# Antibody Fv variants against a Burkholderiaceae response regulator

The target is a response regulator from Burkholderiaceae, or possibly one domain of it.

Target sequence: MKVLFVDDQRDLADMMADLASGLGHETHCAYDGATALECTSREAFDIVIVDISLPDFNGEELCRLIRKGRSKKAQLIALTGHRDLSKQADLSVFDSRFLKPITVRQLRGILDRS

Starting Fv, numbered sequentially along each chain: VH: EVQLQQSGAELVRPGALVKLSCKASGFSIKPFRMHWVKQRPEQGLELIGWINLNKDKIIYDPKFQDKASITADTSSNTAYLQLSSLTSEDTAVYYCAREVLPQFDYWGQGTTLTVSS VL: DIKMTQSPSSMSASLGESVTITCKASRDISDDLSWYQQKPWKSPKTLIYYAEDLADGVPSRFSGSGSGQDYSLTISSLESDDTATYYCLQSYSELFTFGSGTKLELK

The predicted pose of the binder on its target:
């Protein structure tokens, strides 16, 4: 599987990528939305795992733009730091979502379901 | 609603300098490559170059390297094209456009520049 | 850098006909090619991206094909509204390049 991890916290993106690489996947990191959009436009990724709280993009907007690119058929996974019933986040554009921190079991489950 | 609003038509003399503007609404220009495109009367589209504020990067087509200066301002959400040492060859419509690879998904309405003695 | 050779430079066709416009890149551009329609006094509008994918709201009578260096735009069942100039664009390199354009007129 070709997997992109998108998180502005470099250590977290790198750690998730290292775990997925150890499971036999081809992994890439992007540390902002602009880089993620360029990567997903240049290459077709199988899975893109996106921290919804990026410094330069709303994660929902990024997801909609990815759906217009070369990675339009990728499984798009949202990572969120909070569940907040009072907040209105339109996460329907993502295929699924998980609370941070994501566990190794959860990550393996995402990668095996493709 | 995403819009790119360009400044009005300019009539200038040869040798002058002009600065064209492209104000964005409905999105922040900072993460996007913002392009400038030239179209001479009855001729095709030519890329001038682009700016990306997130990357602090500006790229010019070599034939515009000494003609054009591209800047942008996040606080006003506006991209600029400055053209120097104007000649009749610079008479054209100038467009700004937002890049979302592999395409330009939004265009400004164009600014007509006329260089006349 | 990357040269785009577009042909023909102009053409005339009748309502209901099909026409094909071609672009040849000076190197393999890996389907990083888009097609634009420009009507007089208007900004260009995306028709096709990634060589064959229709942009939102574009009629299916527009179709793109090709790979590598050779690409084409086909407009079937021509309508009067299709009178315009058409451009290809490569977005493979850091600096994009337009084709020279094809002016389409309806008889």
């Amino acid at each position: 599987m070709k997997v992109l991890f998108v998180d502005d916290q470099r250590d977290l993106a790198d750690m998730m990528a290292d775990l997925a690489s150890g499971l036999g996947h081809e992994t890439h990191c992007a540390y902002d939305g602009a880089t993620a959009l360029e990567c997903t436009s240049r290459e077709a990724f199988d899975i893109v795992i996106v921290d919804i709280s990026l410094p330069d993009f709303n994660g929902e907007e990024l997801c909609r733009l990815i759906r217009k690119g070369r990675s339009k058929k990728a499984q798009l996974i949202a990572l969120t730091g909070h569940r907040d019933l009072s907040k209105q986040a339109d996460l329907s554009v993502f295929d699924s979502r998980f609370l941070k921190p994501i566990t190794v079991r959860q990550l393996r489950g995402i990668l095996d379901r493709s | 609603e995403v819009q790119l609003q360009q400044s009005g038509a300019e009539l200038v003399r040869p040798g002058a300098l002009v600065k064209l503007s492209c104000k964005a609404s409905g999105f922040s220009i900072k993460p996007f490559r913002m392009h400038w495109v030239k179209q001479r009367p009855e001729q095709g589209l030519e890329l001038i170059g682009w700016i990306n504020l997130n990357k602090d990067k500006i790229i010019y087509d070599p034939k515009f390297q000494d003609k054009a200066s591209i800047t942008a301002d996040t606080s006003s959400n506006t991209a600029y094209l400055q053209l120097s040492s104007l000649t009749s060859e610079d008479t054209a419509v100038y467009y700004c456009a937002r890049e979302v690879l592999p395409q330009f998904d939004y265009w400004g309405q164009g600014t007509t520049l006329t260089v006349s003695s | 850098d990357i040269k785009m050779t577009q042909s023909p430079s102009s053409m005339s066709a009748s309502l209901g006909e099909s026409v094909t416009i071609t672009c040849k890149a000076s190197r393999d551009i890996s389907d990083d090619l888009s097609w634009y329609q420009q009507k007089p006094w208007k900004s260009p509008k995306t028709l096709i991206y990634y060589a064959e994918d229709l942009a939102d709201g574009v009629p299916s009578r527009f179709s793109g094909s090709g790979s590598g260096q050779d690409y084409s735009l086909t407009i079937s069942s021509l309508e009067s509204d299709d009178t315009a100039t058409y451009y290809c664009l490569q977005s493979y390199s850091e600096l994009f390049t337009f084709g020279s354009g094809t002016k389409l007129e309806l008889k």

All structures and binding effects described here come from computation, and none has been measured.

## Light Asp32Gln

The first variant replaces Asp32 in light CDR-L1 with a neutral glutamine. The starting design, which serves as the initial reference, has no reliable placement on the target, so the aspartate has no known partners.

The edit is disfavored by the calculation. The variant cannot be placed reliably either, leaving no contacts to explain the result, and the reference is unchanged.

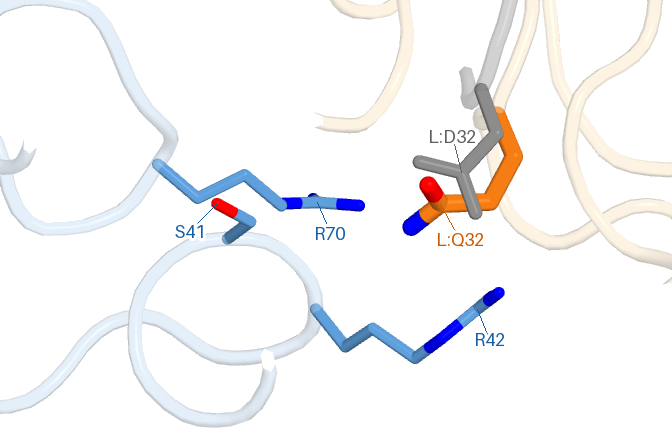
Light Asp32Gln with target Ser41, Arg42 and Arg70; in the close-ups, the old side chain is gray, the new one orange and target residues blue. The close-ups each come from a single predicted structure, whose polar contacts are dashed; the text goes by what most predictions agree on, which may be fewer bonds.

## Heavy Leu101Thr

In heavy CDR-H3, Leu101 becomes the smaller, more polar threonine. Again, no contacts can be assigned to the original residue.

This variant is predicted to impair binding and is set aside. Its position on the target remains uncertain, so the structure offers no reason for the loss.

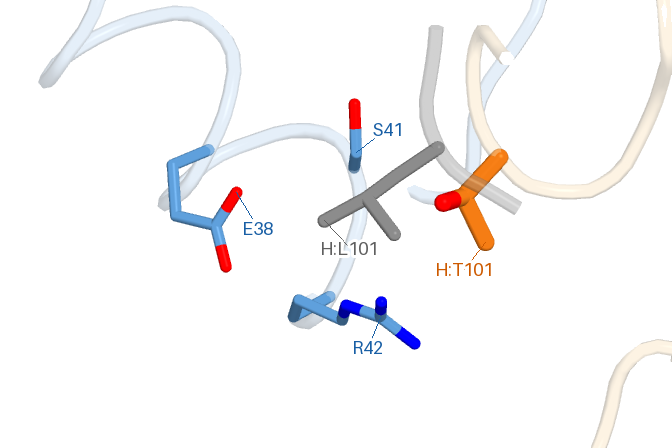
Heavy Leu101Thr with target Glu38, Ser41 and Arg42.

## Heavy Pro102Leu

The next residue of CDR-H3, heavy Pro102, also lacks assignable contacts and is changed to leucine.

The calculation strongly favors this variant, which becomes the reference. The Fv now adopts a well-defined pose, with heavy Leu102 lying against target Ser41 and Arg42. Leucine reaches farther than proline and can cover the aliphatic part of an arginine side chain. Removing the proline ring also frees the backbone, and either effect may help the loop settle on the target.

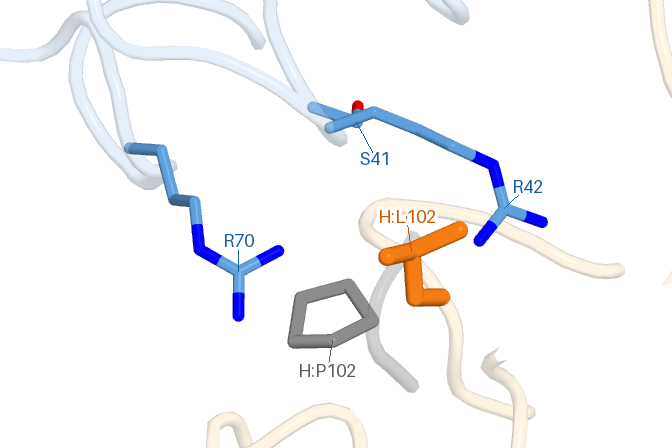
Heavy Pro102Leu with target Ser41, Arg42 and Arg70.

## Light Tyr49Gly

Light Tyr49, a framework residue, forms a hydrogen bond to the backbone of target Lys68. This edit removes its side chain.

Predicted binding is essentially unchanged, and the reference keeps tyrosine. Glycine makes no persistent contact with the target, which suggests that the hydrogen bond contributes little, perhaps because water can satisfy the same backbone group.

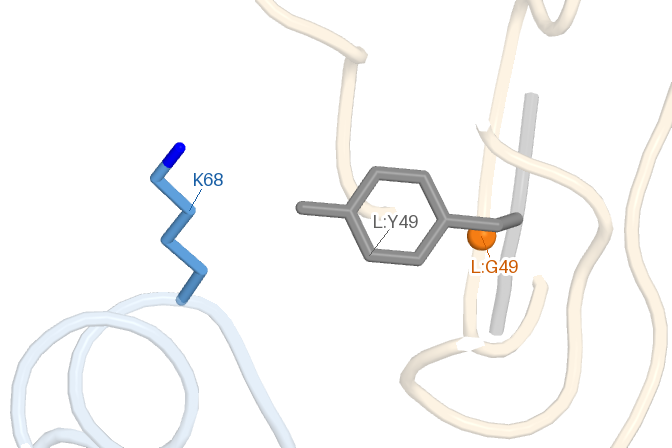
Light Tyr49Gly with target Lys68.

## Heavy Leu102Ala

Heavy Leu102, which rests on target Ser41 and Arg42, is shortened to alanine.

The change is predicted to diminish binding, so leucine stays. Alanine has no lasting contact with the target, and the backbone hydrogen bond from light Tyr92 to target Arg42 also disappears. Since alanine frees the backbone much as leucine does, the leucine side chain itself appears to matter, possibly by holding Arg42 where the light chain can reach it.

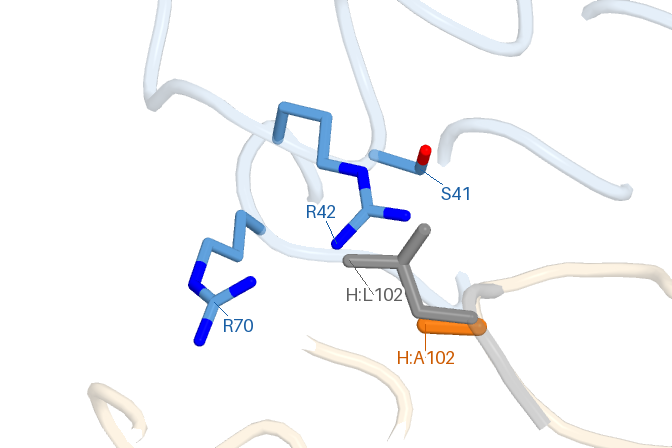
Heavy Leu102Ala with target Ser41, Arg42 and Arg70.

## Light Tyr92Arg

In CDR-L3, light Tyr92 hydrogen-bonds to target Arg42 through its backbone. Here it is exchanged for arginine.

The calculation shows no clear preference, and the edit is not carried forward. Arginine keeps the same bond. A main-chain interaction can survive a large change in side-chain chemistry, which probably explains why even a positive charge is tolerated here.

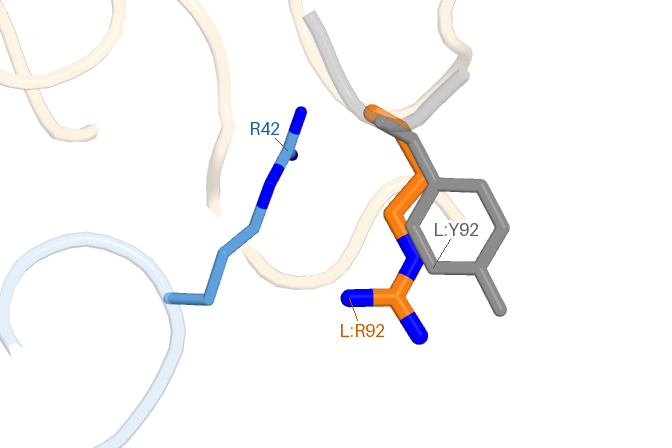
Light Tyr92Arg with target Arg42.

## Light Asp32Gly

In the current reference, light Asp32 forms salt bridges with target Arg42 and Arg70. This variant substitutes glycine.

A large loss of binding is predicted, and the aspartate is retained. Glycine only grazes Arg70. The heavy chain loses contacts too: its Pro31 leaves target Phe57, its Phe32 leaves target Leu65, and its Asn54 leaves target Ala34. The carboxylate therefore seems both to offset the charge of the arginines and to help orient the whole Fv.

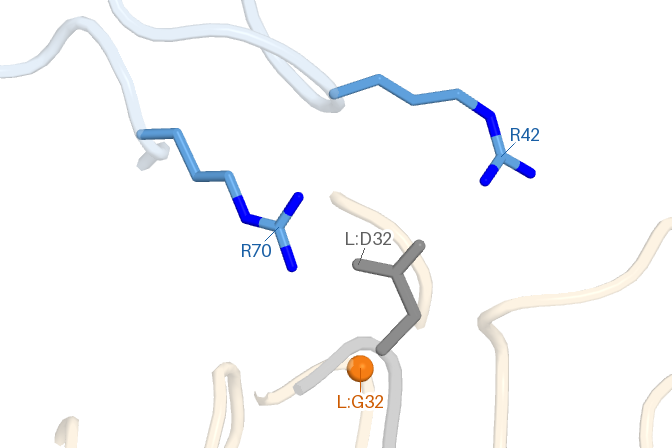
Light Asp32Gly with target Arg42 and Arg70.

## Light Asp32Tyr

The same light-chain aspartate, paired with target Arg42 and Arg70, is next replaced by tyrosine.

This variant is strongly disfavored by the calculation and is discarded. It no longer has a dependable pose. Although aromatic rings can stack against arginine, tyrosine lacks the negative charge and may be too bulky for the space the aspartate occupies.

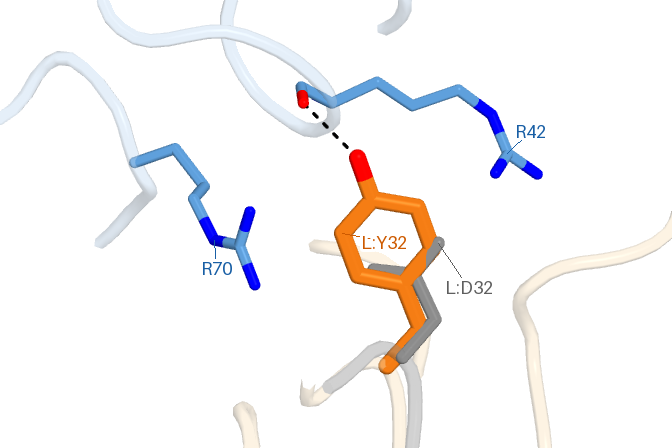
Light Asp32Tyr with target Arg42 and Arg70.

## Heavy Phe32Asn

Heavy Phe32 in CDR-H1 sits against a hydrophobic patch formed by target Leu37, Phe57 and Leu65. The edit introduces a small, polar asparagine.

Binding is predicted to be severely impaired, and the reference stands. Asparagine makes no sustained target contact, and heavy Asn54 stops packing against target Ala34 and Asp56. Light Tyr50 gains packing against target Ser41, but this does not compensate. The likely cause is that a short amide cannot cover the nonpolar surface that the phenyl ring buries.

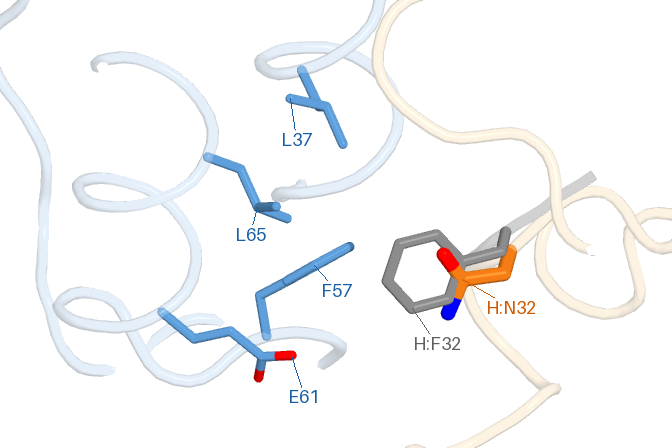
Heavy Phe32Asn with target Leu37, Phe57, Glu61 and Leu65.

## Light Ser30Gly

Light Ser30 in CDR-L1, whose backbone hydrogen-bonds to target Arg70, is reduced to glycine.

The edit has no appreciable effect on predicted binding and is not adopted. The backbone bond persists, so the serine hydroxyl appears dispensable. Heavy Asn54 loses its contact with target Ala34, which suggests that this contact also counts for little by itself.

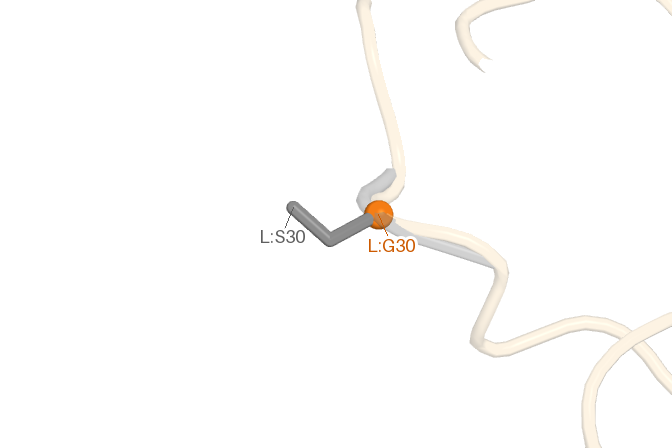
Close-up of light Ser30Gly.

## Light Asp32Glu

Glutamate at light position 32 preserves the charge that pairs with target Arg42 and Arg70 while lengthening the side chain by one methylene group.

The calculation strongly disfavors the substitution, so aspartate remains. Glutamate keeps the salt bridge to Arg70 but loses the one to Arg42, and heavy Asn54 again leaves target Ala34. Charge alone is apparently insufficient: the shorter aspartate seems to hold its carboxylate where both arginines can engage it.

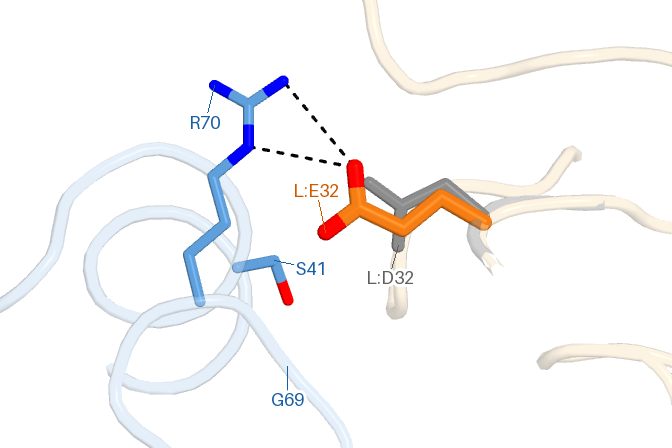
Light Asp32Glu with target Ser41, Gly69 and Arg70, showing the old binder laid onto the new pose.

## Heavy Leu101Trp

Heavy Leu101 lies against target Lys68 and Gly69 in the reference. This variant enlarges it to tryptophan.

The edit is predicted to diminish binding and is dropped. Tryptophan nevertheless keeps those contacts, adds packing against target Leu65 and hydrogen-bonds to that residue's backbone. Elsewhere, heavy Lys55 gains a salt bridge with target Glu38, and light Tyr50 a hydrogen bond to the backbone of target Arg70. These contacts do not explain the outcome, and they show that a more extensive interface need not be preferred.

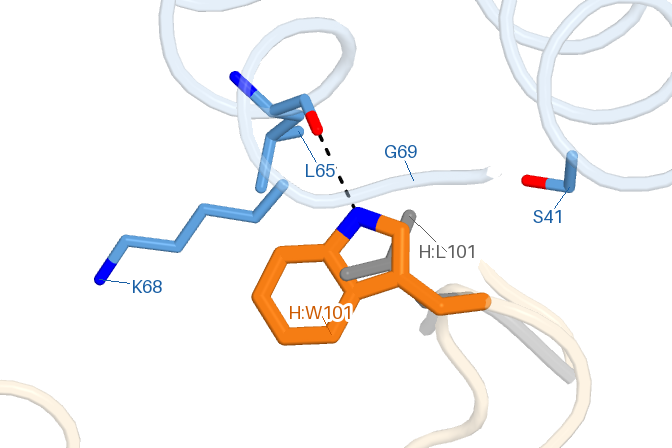
Heavy Leu101Trp with target Ser41, Leu65, Lys68 and Gly69.

## Heavy Leu101Arg

Arginine now takes the place of heavy Leu101, the residue covering target Lys68 and Gly69.

This change is predicted to impair binding greatly, and leucine is kept. The Fv can no longer be positioned with confidence. Repulsion from target Lys68 and nearby Arg70 is a plausible contributor. Because the uncharged threonine and tryptophan are also disfavored, the position probably selects for leucine's size and nonpolar character as well.

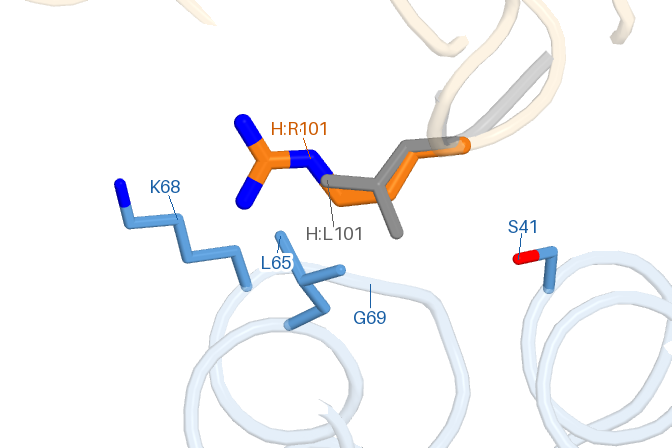
Heavy Leu101Arg with target Ser41, Leu65, Lys68 and Gly69, showing the variant laid onto the earlier design's pose.

## Light Ser93Glu

Light Ser93 in CDR-L3 makes only marginal contact with target Arg42. The edit places a glutamate there.

Predicted binding stays about the same, as does the reference. Glutamate likewise just brushes Arg42 and forms no salt bridge. An opposite charge seems to offer little unless the backbone directs it toward its partner.

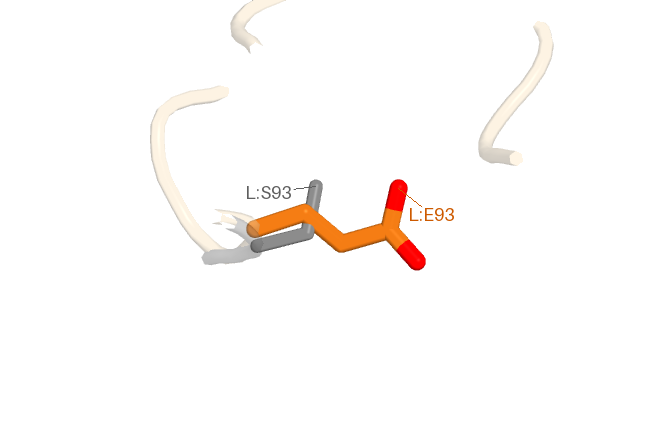
Close-up of light Ser93Glu.

## Light Ser91Gln

Light Ser91, another CDR-L3 residue with a backbone hydrogen bond to target Arg42, becomes glutamine.

The variant is disfavored by the calculation and is not kept. The bond survives, but heavy Phe32 loses contact with target Leu65, and heavy Asn54 with target Ala34. The longer side chain may crowd its neighbors within the Fv and shift the heavy-chain loops. A residue that binds through its backbone can thus still have a preferred size.

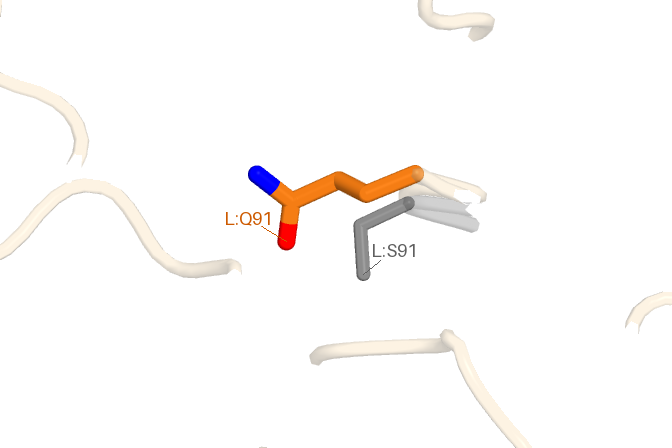
Close-up of light Ser91Gln.

## Heavy Leu102Tyr

This edit puts tyrosine in place of heavy Leu102, which packs against target Ser41 and Arg42.

Binding is predicted to diminish sharply, and the reference is unchanged. No reliable pose remains, possibly because the long, rigid ring does not fit. Taken with proline and alanine, the result suggests that the site suits a medium-sized aliphatic side chain.

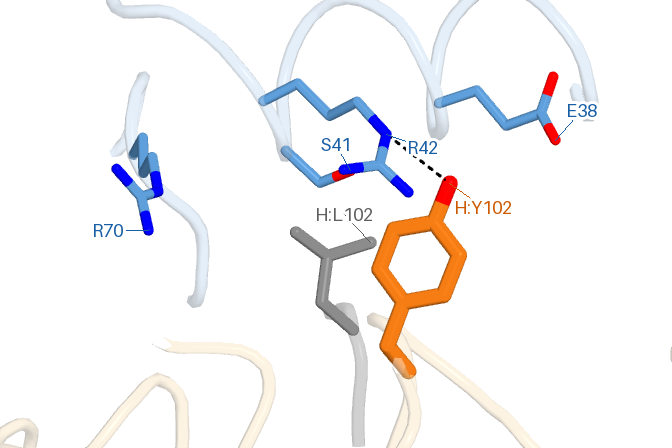
Heavy Leu102Tyr with target Glu38, Ser41, Arg42 and Arg70.

## Light Tyr50His

Light Tyr50 in CDR-L2 hydrogen-bonds to the backbone of target Ser41 and lies across target Gly69 and Arg70. It is replaced by histidine.

The substitution is predicted to impair binding, so tyrosine is retained. Histidine keeps only a glancing contact with Arg70. Packing is also lost between heavy Phe32 and target Leu65, and between heavy Asn54 and target Ala34 and Asp56. The smaller ring probably cannot span the distance from the target's loop to the Ser41 backbone as tyrosine does.

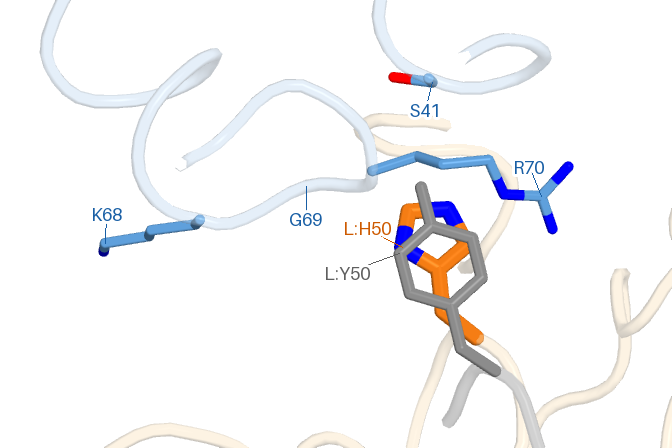
Light Tyr50His with target Ser41, Lys68, Gly69 and Arg70.

## Heavy Asn54His

Heavy Asn54 in CDR-H2 packs against target Ala34 and Asp56 and hydrogen-bonds to the latter. This variant carries histidine instead.

The edit is predicted to boost binding, and the variant becomes the reference. Histidine hydrogen-bonds to target Asp32 and packs against target Asp32, Pro55 and Asp56, while neighboring heavy Lys55 gains packing against target Thr35. The imidazole ring plausibly suits this acidic region because it combines a hydrogen-bond donor with a flat face for packing.

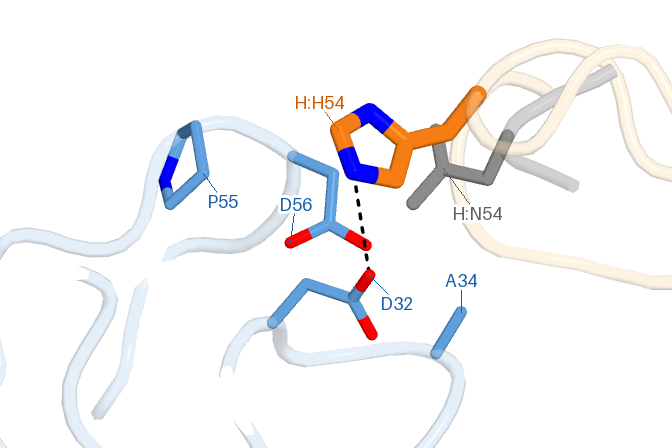
Heavy Asn54His with target Asp32, Ala34, Pro55 and Asp56.

## Heavy Pro102Leu/Asn54His

The best design overall carries heavy Pro102Leu/Asn54His and the original light chain. It has a confidently modelled interface and is predicted to bind far better than the starting design.

Final sequence: VH: EVQLQQSGAELVRPGALVKLSCKASGFSIKPFRMHWVKQRPEQGLELIGWINLHKDKIIYDPKFQDKASITADTSSNTAYLQLSSLTSEDTAVYYCAREVLLQFDYWGQGTTLTVSS VL: DIKMTQSPSSMSASLGESVTITCKASRDISDDLSWYQQKPWKSPKTLIYYAEDLADGVPSRFSGSGSGQDYSLTISSLESDDTATYYCLQSYSELFTFGSGTKLELK

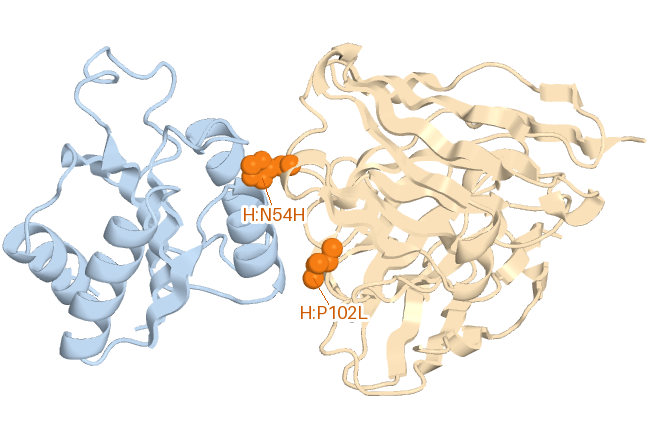
The whole final complex, with the target pale blue, the binder pale orange and the side chains that differ from the start shown as orange spheres.

## What the target asks of a binder

At the target's basic patch, the predictions favor an aspartate at light 32 to link Arg42 and Arg70, supported by a leucine at heavy 102 against target Ser41 and Arg42. They also favor a tyrosine at light 50, reaching from target Gly69 and Arg70 to Ser41, and a leucine at heavy 101 over target Lys68 and Gly69.

The hydrophobic patch of target Leu37, Phe57 and Leu65 is best served, among the residues tried, by phenylalanine at heavy 32. Near target Asp32 and Asp56, the calculation prefers histidine to asparagine at heavy 54. In the final model, heavy Lys55 and Arg33 also form salt bridges with target Asp32 and Glu38, respectively, although heavy Arg33 lies near the like charge of target Arg42. Neither position was varied.

Light positions 30, 49, 92 and 93 each tolerate the substitution tried, whereas light 91 is better left small. The predictions argue against lengthening or neutralizing light Asp32, placing a small polar residue at heavy 32, adding positive charge at heavy 101, and exchanging the leucines at heavy 101 and 102 for smaller or bulky aromatic side chains.